# Designing an antibody against an Asgard Sm domain protein

The target, an Sm domain-containing protein from the Asgard group: MPIKALEQQLNDIVSIKLKDQRIFRGRLTRCDMYMNLTLVDAEELEEENTKAKYGQVLIRGNNILWIQIPE

The starting antibody Fv: VH: QVQLVESGGGVVQPGRSLRLSCAASGFTFSDYGMHWVRQAPGKGLEWVAVMMFDGGNKDYVDSVKGRFTISRDNSKNTLYLQMNRLRAEDTAVYYCAREELNDIGVPDVYTSDGLGVWGQGTTVTVSS VL: DIQMTQSPSSLSASVGDRVTITCRASQGIYNDLGWYQQKPGKAPKRLIYAASSLASGVPSRFSGSGSGTEFTLTISSVQPEDFVTYYCLQYLNTPWTFGGGTKVEIK

Here is the predicted structure of the unmutated complex.
């Protein structure tokens, strides 16, 4: 995903799948050209159920498999 | 032993520039977000800026946006704050601080535990 | 931006007193709140992180509580070295913001 498309999603809810298959969902507040992300109001999901909640998570881009933006 | 040492403070006239340095030791510098926090004489603490990881995300308090630039050189384990167009209200002790990251058991995913390691500060005085 | 309102701005206490300092956030910040101690002429020292977790090496007389918008630092029995200034810090969103500080003075 190009960084410009992701920047258009700032302050929107996104879902992030990591290479180890874990999923985080939260409001995207920061992103950079290396795909390092900050999510607030974040949830770790397991089979669509919330496994854990966090105020803020920082995700390094090198572990991201895909990013799902809202439709 | 984890240590942060600031330098580069001094007395300057309004409108001039200074560059602050923060030398880090005792930890893998490139794994941590780094911050600047300042304290005007007799006043409270004010967060100034953050530089994440390998020069990724930056952010600033509004009063310094467009004038201050945070940067880092991971090969030298050094954080910088370039301060341009200095004003009298920028007079303060400037601290660098390390953000404490909590590994939540997921590779490359962290939460923050605030600022756990601080330097002793360097003083900037902006006066005519 | 998240505003942090810390109260009181100062208080007087005697050695052995229970001291309570509060911070209120202008919006929910979960538990992304730290408490810091600053002695005159020194850098701040982290006391509490995650609202209630005691930082390493900090005496157990310090405790933190609260979540969301209301947070409290408690010193259960104030010692002579505790008559210094305390700050809260929210670290949910940048800009990170400190409370205005509380100076604890000897009565």
């Amino acid at each position: 995903m190009p960084i410009k498309a992701l920047e258009q999603q700032l302050n929107d809810i996104v879902s992030i799948k990591l290479k180890d298959q874990r999923i985080f969902r939260g409001r995207l507040t920061r992103c950079d050209m290396y795909m390092n992300l900050t999510l607030v109001d974040a949830e770790e999901l397991e089979e669509e159920n919330t496994k854990a909640k966090y105020g803020q998570v920082l995700i390094r881009g090198n572990n991201i498999l895909w990013i799902q933006i809202p439709e | 032993q984890v240590q942060l040492v600031e330098s580069g403070g001094g007395v300057v006239q309004p409108g001039r520039s200074l560059r602050l340095s923060c030398a880090a030791s005792g930890f893998t510098f490139s794994d941590y977000g780094m911050h600047w926090v300042r304290q005007a004489p007799g006043k409270g603490l004010e967060w100034v800026a953050v530089m994440m990881f390998d020069g990724g995300n930056k952010d600033y308090v509004d009063s310094v946006k467009g004038r201050f630039t945070i940067s880092r050189d991971n090969s030298k384990n050094t954080l910088y704050l370039q301060m341009n167009r200095l004003r009298a209200e920028d007079t303060a002790v400037y601290y660098c601080a390390r953000e404490e990251l909590n590994d939540i058991g997921v590779p490359d995913v962290y939460t923050s535990d605030g600022l756990g390691v601080w330097g002793q500060g360097t003083t900037v005085t902006v006066s005519s | 931006d998240i505003q942090m309102t810390q109260s009181p701005s100062s208080l007087s206490a005697s050695v052995g007193d229970r001291v309570t300092i509060t911070c209120r956030a202008s919006q929910g910040i979960y538990n992304d709140l730290g408490w810091y101690q600053q002695k005159p002429g020194k850098a701040p020292k982290r006391l509490i992180y995650a609202a209630s977790s005691l930082a390493s090496g900090v005496p157990s007389r310090f405790s933190g509580s609260g979540s969301g918008t209301e947070f409290t630092l408690t010193i259960s029995s104030v010692q002579p070295e505790d008559f210094v200034t305390y700050y809260c810090l929210q670290y949910l969103n940048t800009p990170w913001t400190f409370g205005g500080g509380t100076k604890v003075e000897i009565k």

HC and LC mark the antibody's heavy and light chains, each numbered sequentially; residues without either label belong to the target. The site is mostly strand, with hydrophobic F24, V57, L58 and I59 alongside charged R22, R30, D32 and loop residue R60. CDR-H3 pairs with the target's backbone at L58 and R60, CDR-H2 reaches D32, L58 and R60, and the light chain meets D41, G55 and Q56.

All structures and binding effects here are computed, not measured.

## Variant 1

Is HC F53G with HC Y110A positive, negative or null for predicted affinity? Strongly negative. Both aromatic rings originally pack against R60, and HC Y110 also makes a backbone hydrogen bond with L58. The variant has no reliable pose, plausibly because glycine and alanine leave the arginine uncovered.

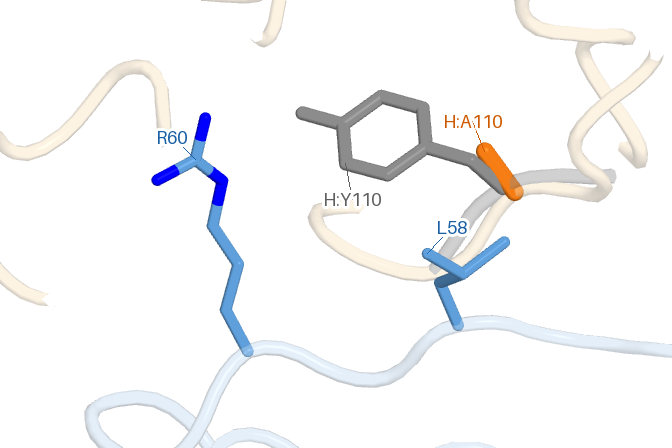
HC Y110A near L58 and R60, with the old side chain gray, the new one orange and target residues blue. Throughout, dashed lines are the polar contacts of just the one model drawn; the description keeps to bonds found in a majority of the models.

## Variant 2

Do HC V109I, HC Y110F and LC L92I make a stronger or weaker candidate? Weaker, the prediction says. HC I109 adds L18 to valine's contacts with F24, V57 and I59. HC F110 keeps its backbone bond and adds packing on L58, while LC I92 stays against G55. These contacts do not explain the decline.

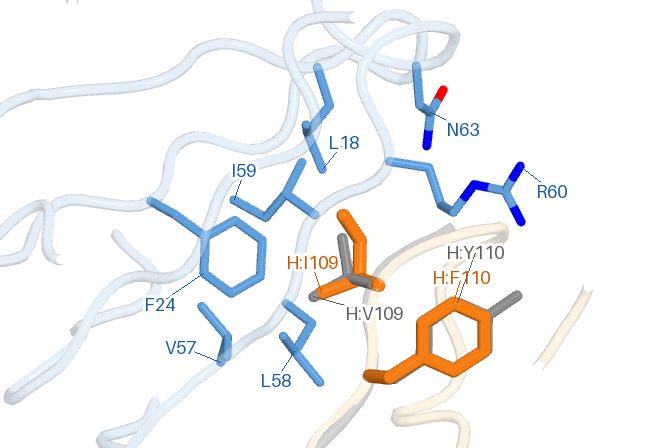
HC V109I and HC Y110F among L18, F24, V57, L58, I59 and R60.

## Variant 3

Is HC M52Q an improvement or a regression? A predicted improvement, and it is carried forward. This CDR-H2 glutamine packs on L58 as methionine did, but nearby HC N57 gains packing on R30 and a hydrogen bond to T38. The benefit may therefore be indirect, through how the loop settles.

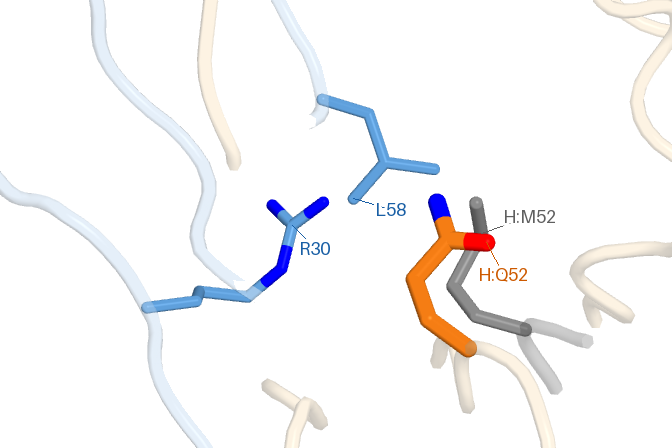
HC M52Q with R30 and L58.

## Variant 4

Do HC F53P, HC D108P and LC D32E favour complex formation? They strongly disfavour it in the model, and no credible pose emerges. HC F53 had covered N36, L58 and R60, while LC D32 only grazed G55 and Q56. HC D108 had paired with the R60 backbone; proline lacks an amide hydrogen and could disrupt that pairing.

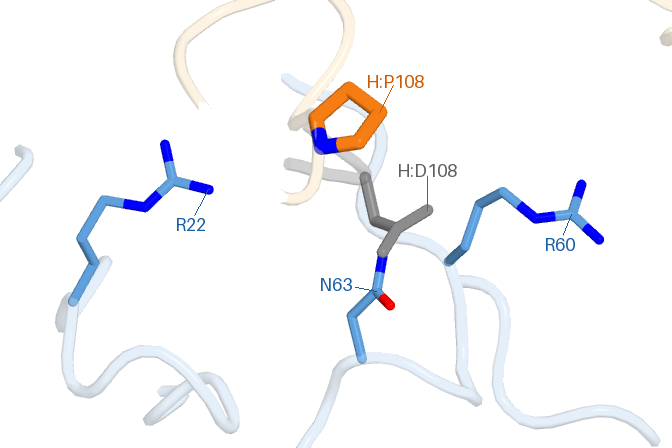
HC D108P near R22, R60 and N63.

## Variant 5

True or false: with HC I104Y and HC P107M, predicted binding falls below the best design so far. True, by a wide margin. HC I104 had rested against F24 and Y54, while HC P107 brushed L18, D20 and R22. Larger side chains may crowd CDR-H3, but the pose is too uncertain to tell.

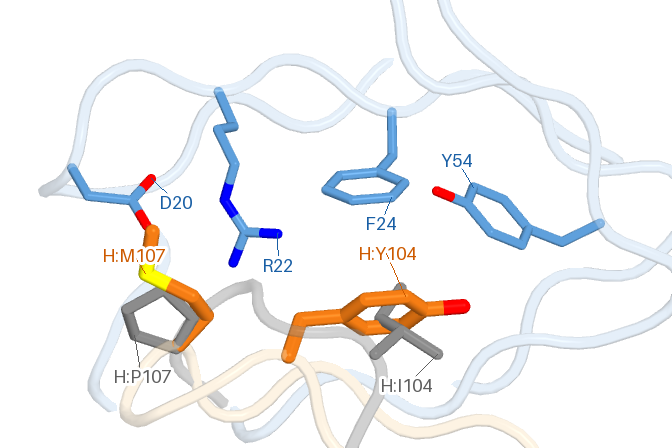
HC P107M and HC I104Y near D20, R22, F24 and Y54.

## Variant 6

Should HC S112H go into affinity maturation? No; it is predicted to undermine binding severely. The serine hardly touches Q56, yet this mutation alone leaves no dependable pose. Perhaps this part of CDR-H3 has room only for a small residue.

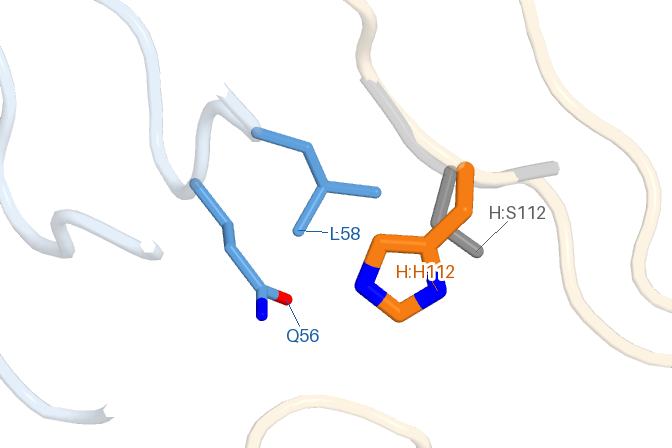
HC S112H beside Q56 and L58.

## Variant 7

How do HC D31H and HC F53W rate for predicted affinity? Negative. HC position 31, in CDR-H1, makes no lasting target contact either way, and tryptophan covers N36, L58 and R60 as phenylalanine did. HC N57 loses its hydrogen bond to T38, hinting that CDR-H2 shifts.

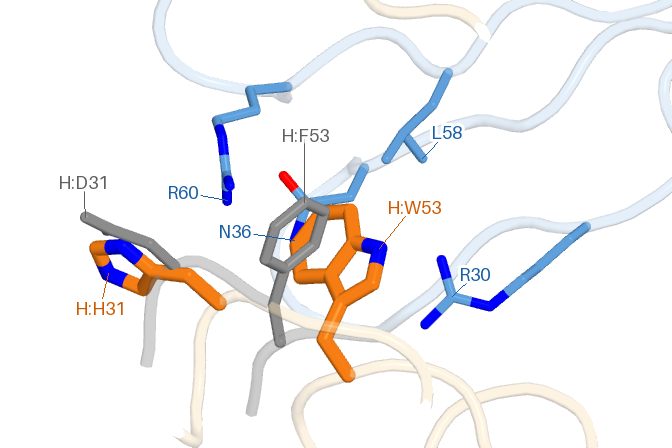
HC F53W and HC D31H, shown with R30, N36, L58 and R60.

## Variant 8

Would HC N57I with LC L92M bind more strongly or more weakly? More strongly, by prediction, and both are kept. Isoleucine gives up hydrogen bonds to R30 and T38 but extends packing from R30 and D32 to C31 and N36. LC M92 stays on G55, while HC D59 now meets R30 and LC Y30 meets Y54. Broader packing may outweigh the lost bonds, though neither mutation is tested alone.

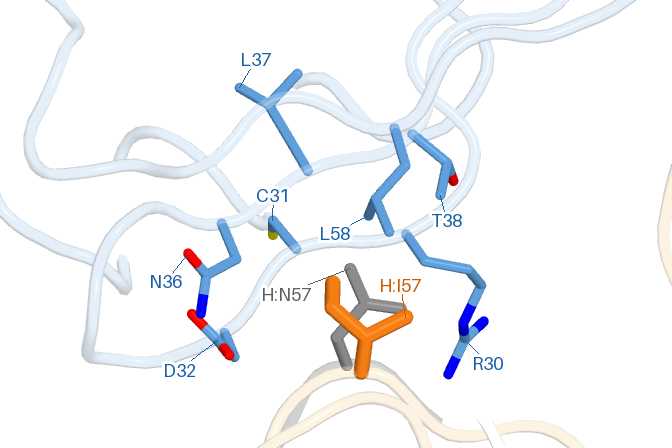
HC N57I against R30, C31, D32, N36 and T38.

## Variant 9

Do HC I57H and HC D59Q improve on the best design so far? No, they are a large predicted regression. Histidine retains R30, C31 and D32 but loses N36. Glutamine still packs on R30, without a negative charge to complement it. Either loss could matter.

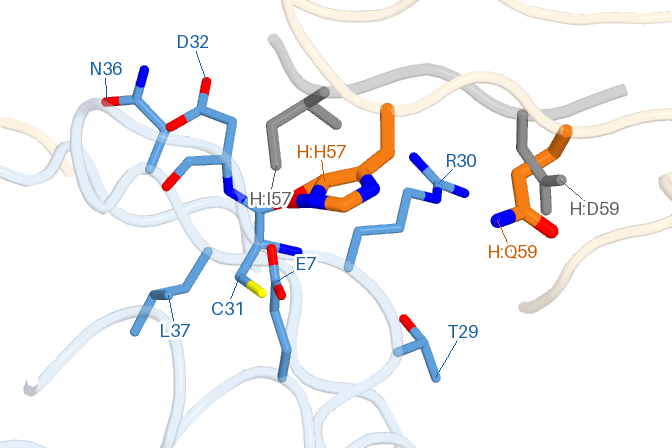
HC I57H and HC D59Q near R30, C31, D32 and N36.

## Variant 10

Is the complex favoured or disfavoured by HC T111E and HC S112K? Heavily disfavoured in the model, with no trustworthy pose. Two long, charged residues replace a threonine packed on Y54 and a serine skimming Q56. This fits the suggestion from variant 6 that space here is tight.

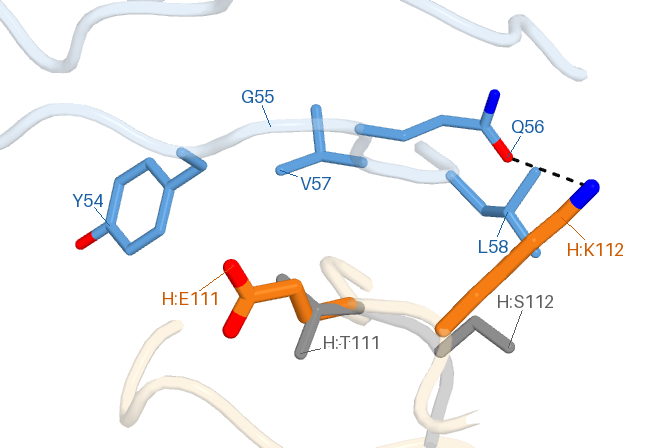
HC T111E and HC S112K along the stretch from Y54 to L58.

## Variant 11

True or false: HC I57Y with HC D108E lowers predicted affinity. True, sharply. Tyrosine hydrogen-bonds to R30 but leaves C31, D32 and N36. Glutamate keeps the R60 backbone bond and additionally reaches N62. Packing also disappears between HC Q52 and L58, HC D59 and R30, and LC N93 and V40, suggesting that the bulkier residues unsettle the fit.

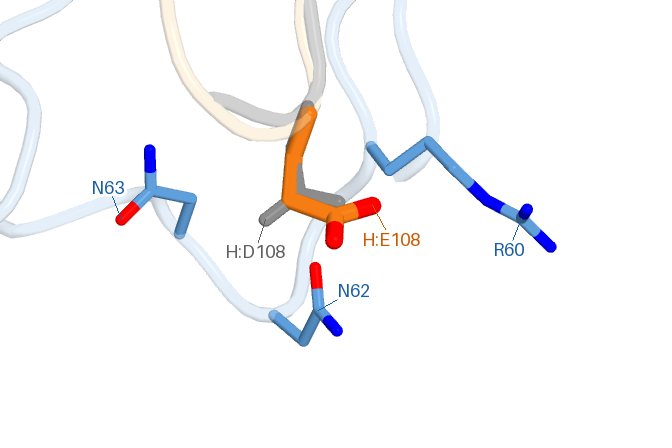
HC D108E with R60, N62 and N63.

## Variant 12

Should HC P107N, LC Y91L and LC W96F go into affinity maturation? Yes; together they raise predicted binding, and all are carried forward. HC N107 keeps proline's backbone bond to N63. In CDR-L3, LC L91 makes a backbone bond to Q56, which tyrosine had been only grazing, and LC F96 brushes Q56 where tryptophan had no stable contact.

CDR-H3 also rearranges. HC I104 gains a backbone bond to R22, and HC D108 forms a salt bridge with it. These may outweigh HC D108 nearing the like-charged D20 and losing packing on R60, and HC V106 leaving R22 and F24. No single mutation can be credited.

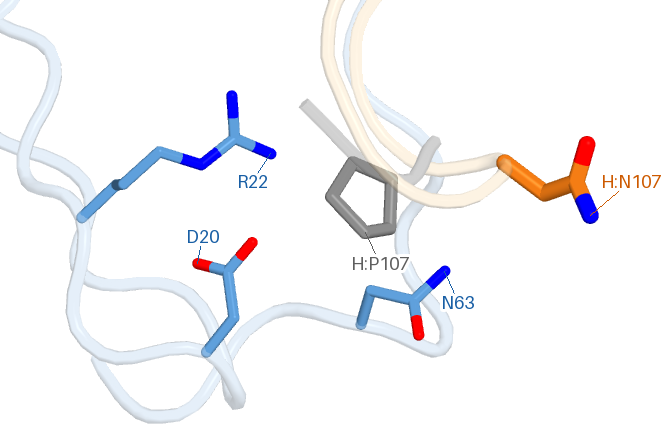
HC P107N near D20, R22 and N63.

## Variant 13

Is LC Y30S with LC L91F positive, negative or null? Very negative for predicted affinity. LC Y30, in CDR-L1, hydrogen-bonds to D41 and packs on D41, Y54 and G55; serine merely skims G55. Since LC F91 keeps the backbone bond to Q56, the missing tyrosine is the likelier cause.

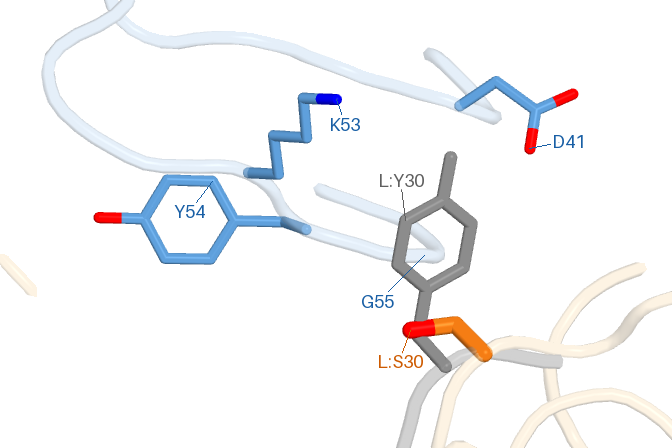
LC Y30S near D41, Y54 and G55.

## Variant 14

Do HC F53E, HC G56Y and LC M92F give a stronger or weaker candidate? Far weaker, as modelled, and without a convincing pose. Glutamate removes the ring covering L58 and R60. Tyrosine replaces a glycine just touching C31 and D32, and phenylalanine replaces a flexible methionine on G55. Lost packing and crowding are both plausible.

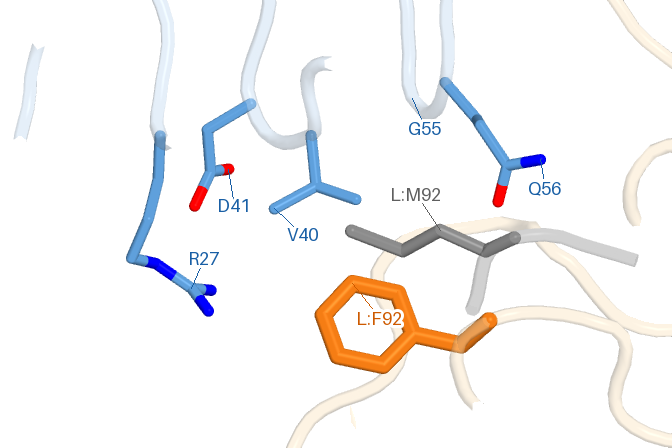
LC M92F near V40, D41, G55 and Q56.

## Variant 15

Is HC D54L an improvement or a regression? Neither; predicted binding is on par, and it is not adopted. The aspartate, initially salt-bridged to R60, by now only grazes Y34. Leucine packs on N36, L58 and R60, and HC G56 gains a backbone bond to D32. However, HC I57 loses L37, and HC N107 trades its bond to N63 for bonding to R60. The changes seem to cancel.

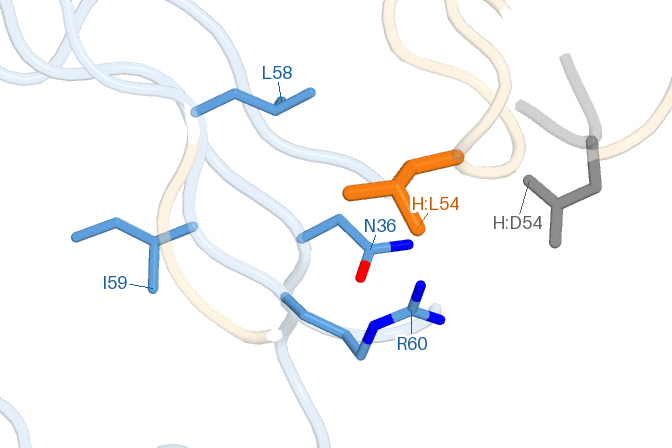
HC D54L near N36, L58 and R60, with the old binder laid onto the new pose.

## Variant 16

Do HC I104M, LC Y30R and LC L91I favour complex formation? They are predicted to disfavour it greatly, and the pose becomes unreliable. The replaced residues had engaged R22, F24 and Y54 (HC I104), D41, Y54 and G55 (LC Y30), and Q56 (LC L91). Arginine could in principle pair with D41, but may be a poor substitute for tyrosine's flat ring.

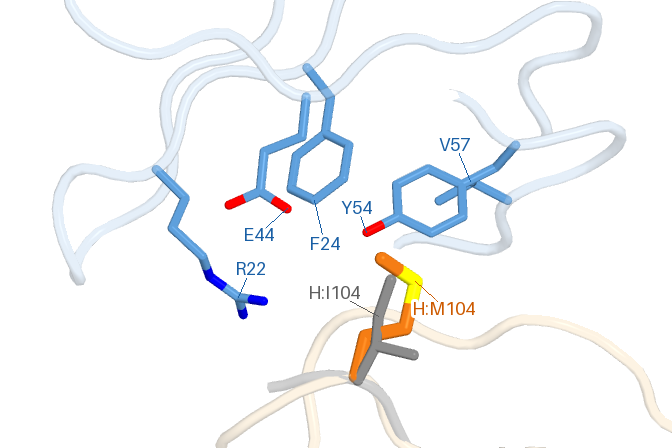
HC I104M near R22, F24 and Y54.

## The resulting design

Variant 12 is the best overall, with a confidently modelled interface and far better predicted binding than the start. It carries HC M52Q, N57I and P107N, and LC Y91L, L92M and W96F.

Its sequence: VH: QVQLVESGGGVVQPGRSLRLSCAASGFTFSDYGMHWVRQAPGKGLEWVAVMQFDGGIKDYVDSVKGRFTISRDNSKNTLYLQMNRLRAEDTAVYYCAREELNDIGVNDVYTSDGLGVWGQGTTVTVSS VL: DIQMTQSPSSLSASVGDRVTITCRASQGIYNDLGWYQQKPGKAPKRLIYAASSLASGVPSRFSGSGSGTEFTLTISSVQPEDFVTYYCLQLMNTPFTFGGGTKVEIK

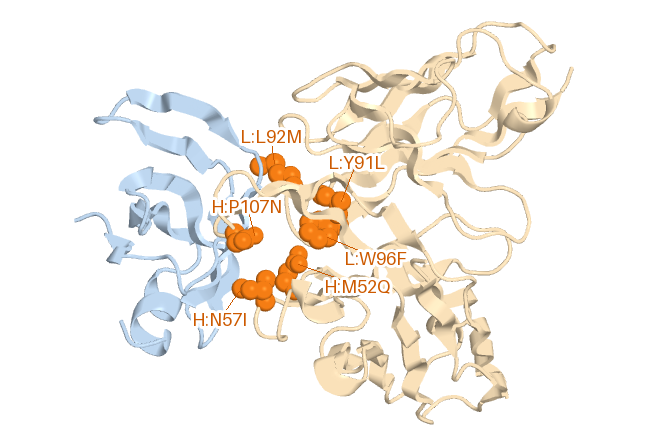
The final complex, with the target pale blue, the binder pale orange and side chains that differ from the start as orange spheres.

## What this target wants

The predictions favour a CDR-H3 that pairs with the L58 and R60 backbone through HC Y110 and HC D108, with that aspartate also bridging to R22. Branched hydrophobic residues, HC I104 and HC V109, cover the patch around F24.

In CDR-H2, they favour glutamine at HC 52 against L58, phenylalanine at HC 53 over L58 and R60, isoleucine at HC 57 across R30 to N36, and aspartate at HC 59 for a salt bridge with R30. HC 54 accepts aspartate or leucine. In the light chain, they favour tyrosine at LC 30 for D41, Y54 and G55, with LC L91 and LC M92 against Q56 and G55.

They argue against removing the aromatic rings at HC 53, HC 110 or LC 30, putting rings at HC 57, placing proline at HC 108, or enlarging HC 111 and HC 112. Most of these warnings come from combined mutations; only HC S112H is isolated. Extra contacts alone do not ensure better predicted binding.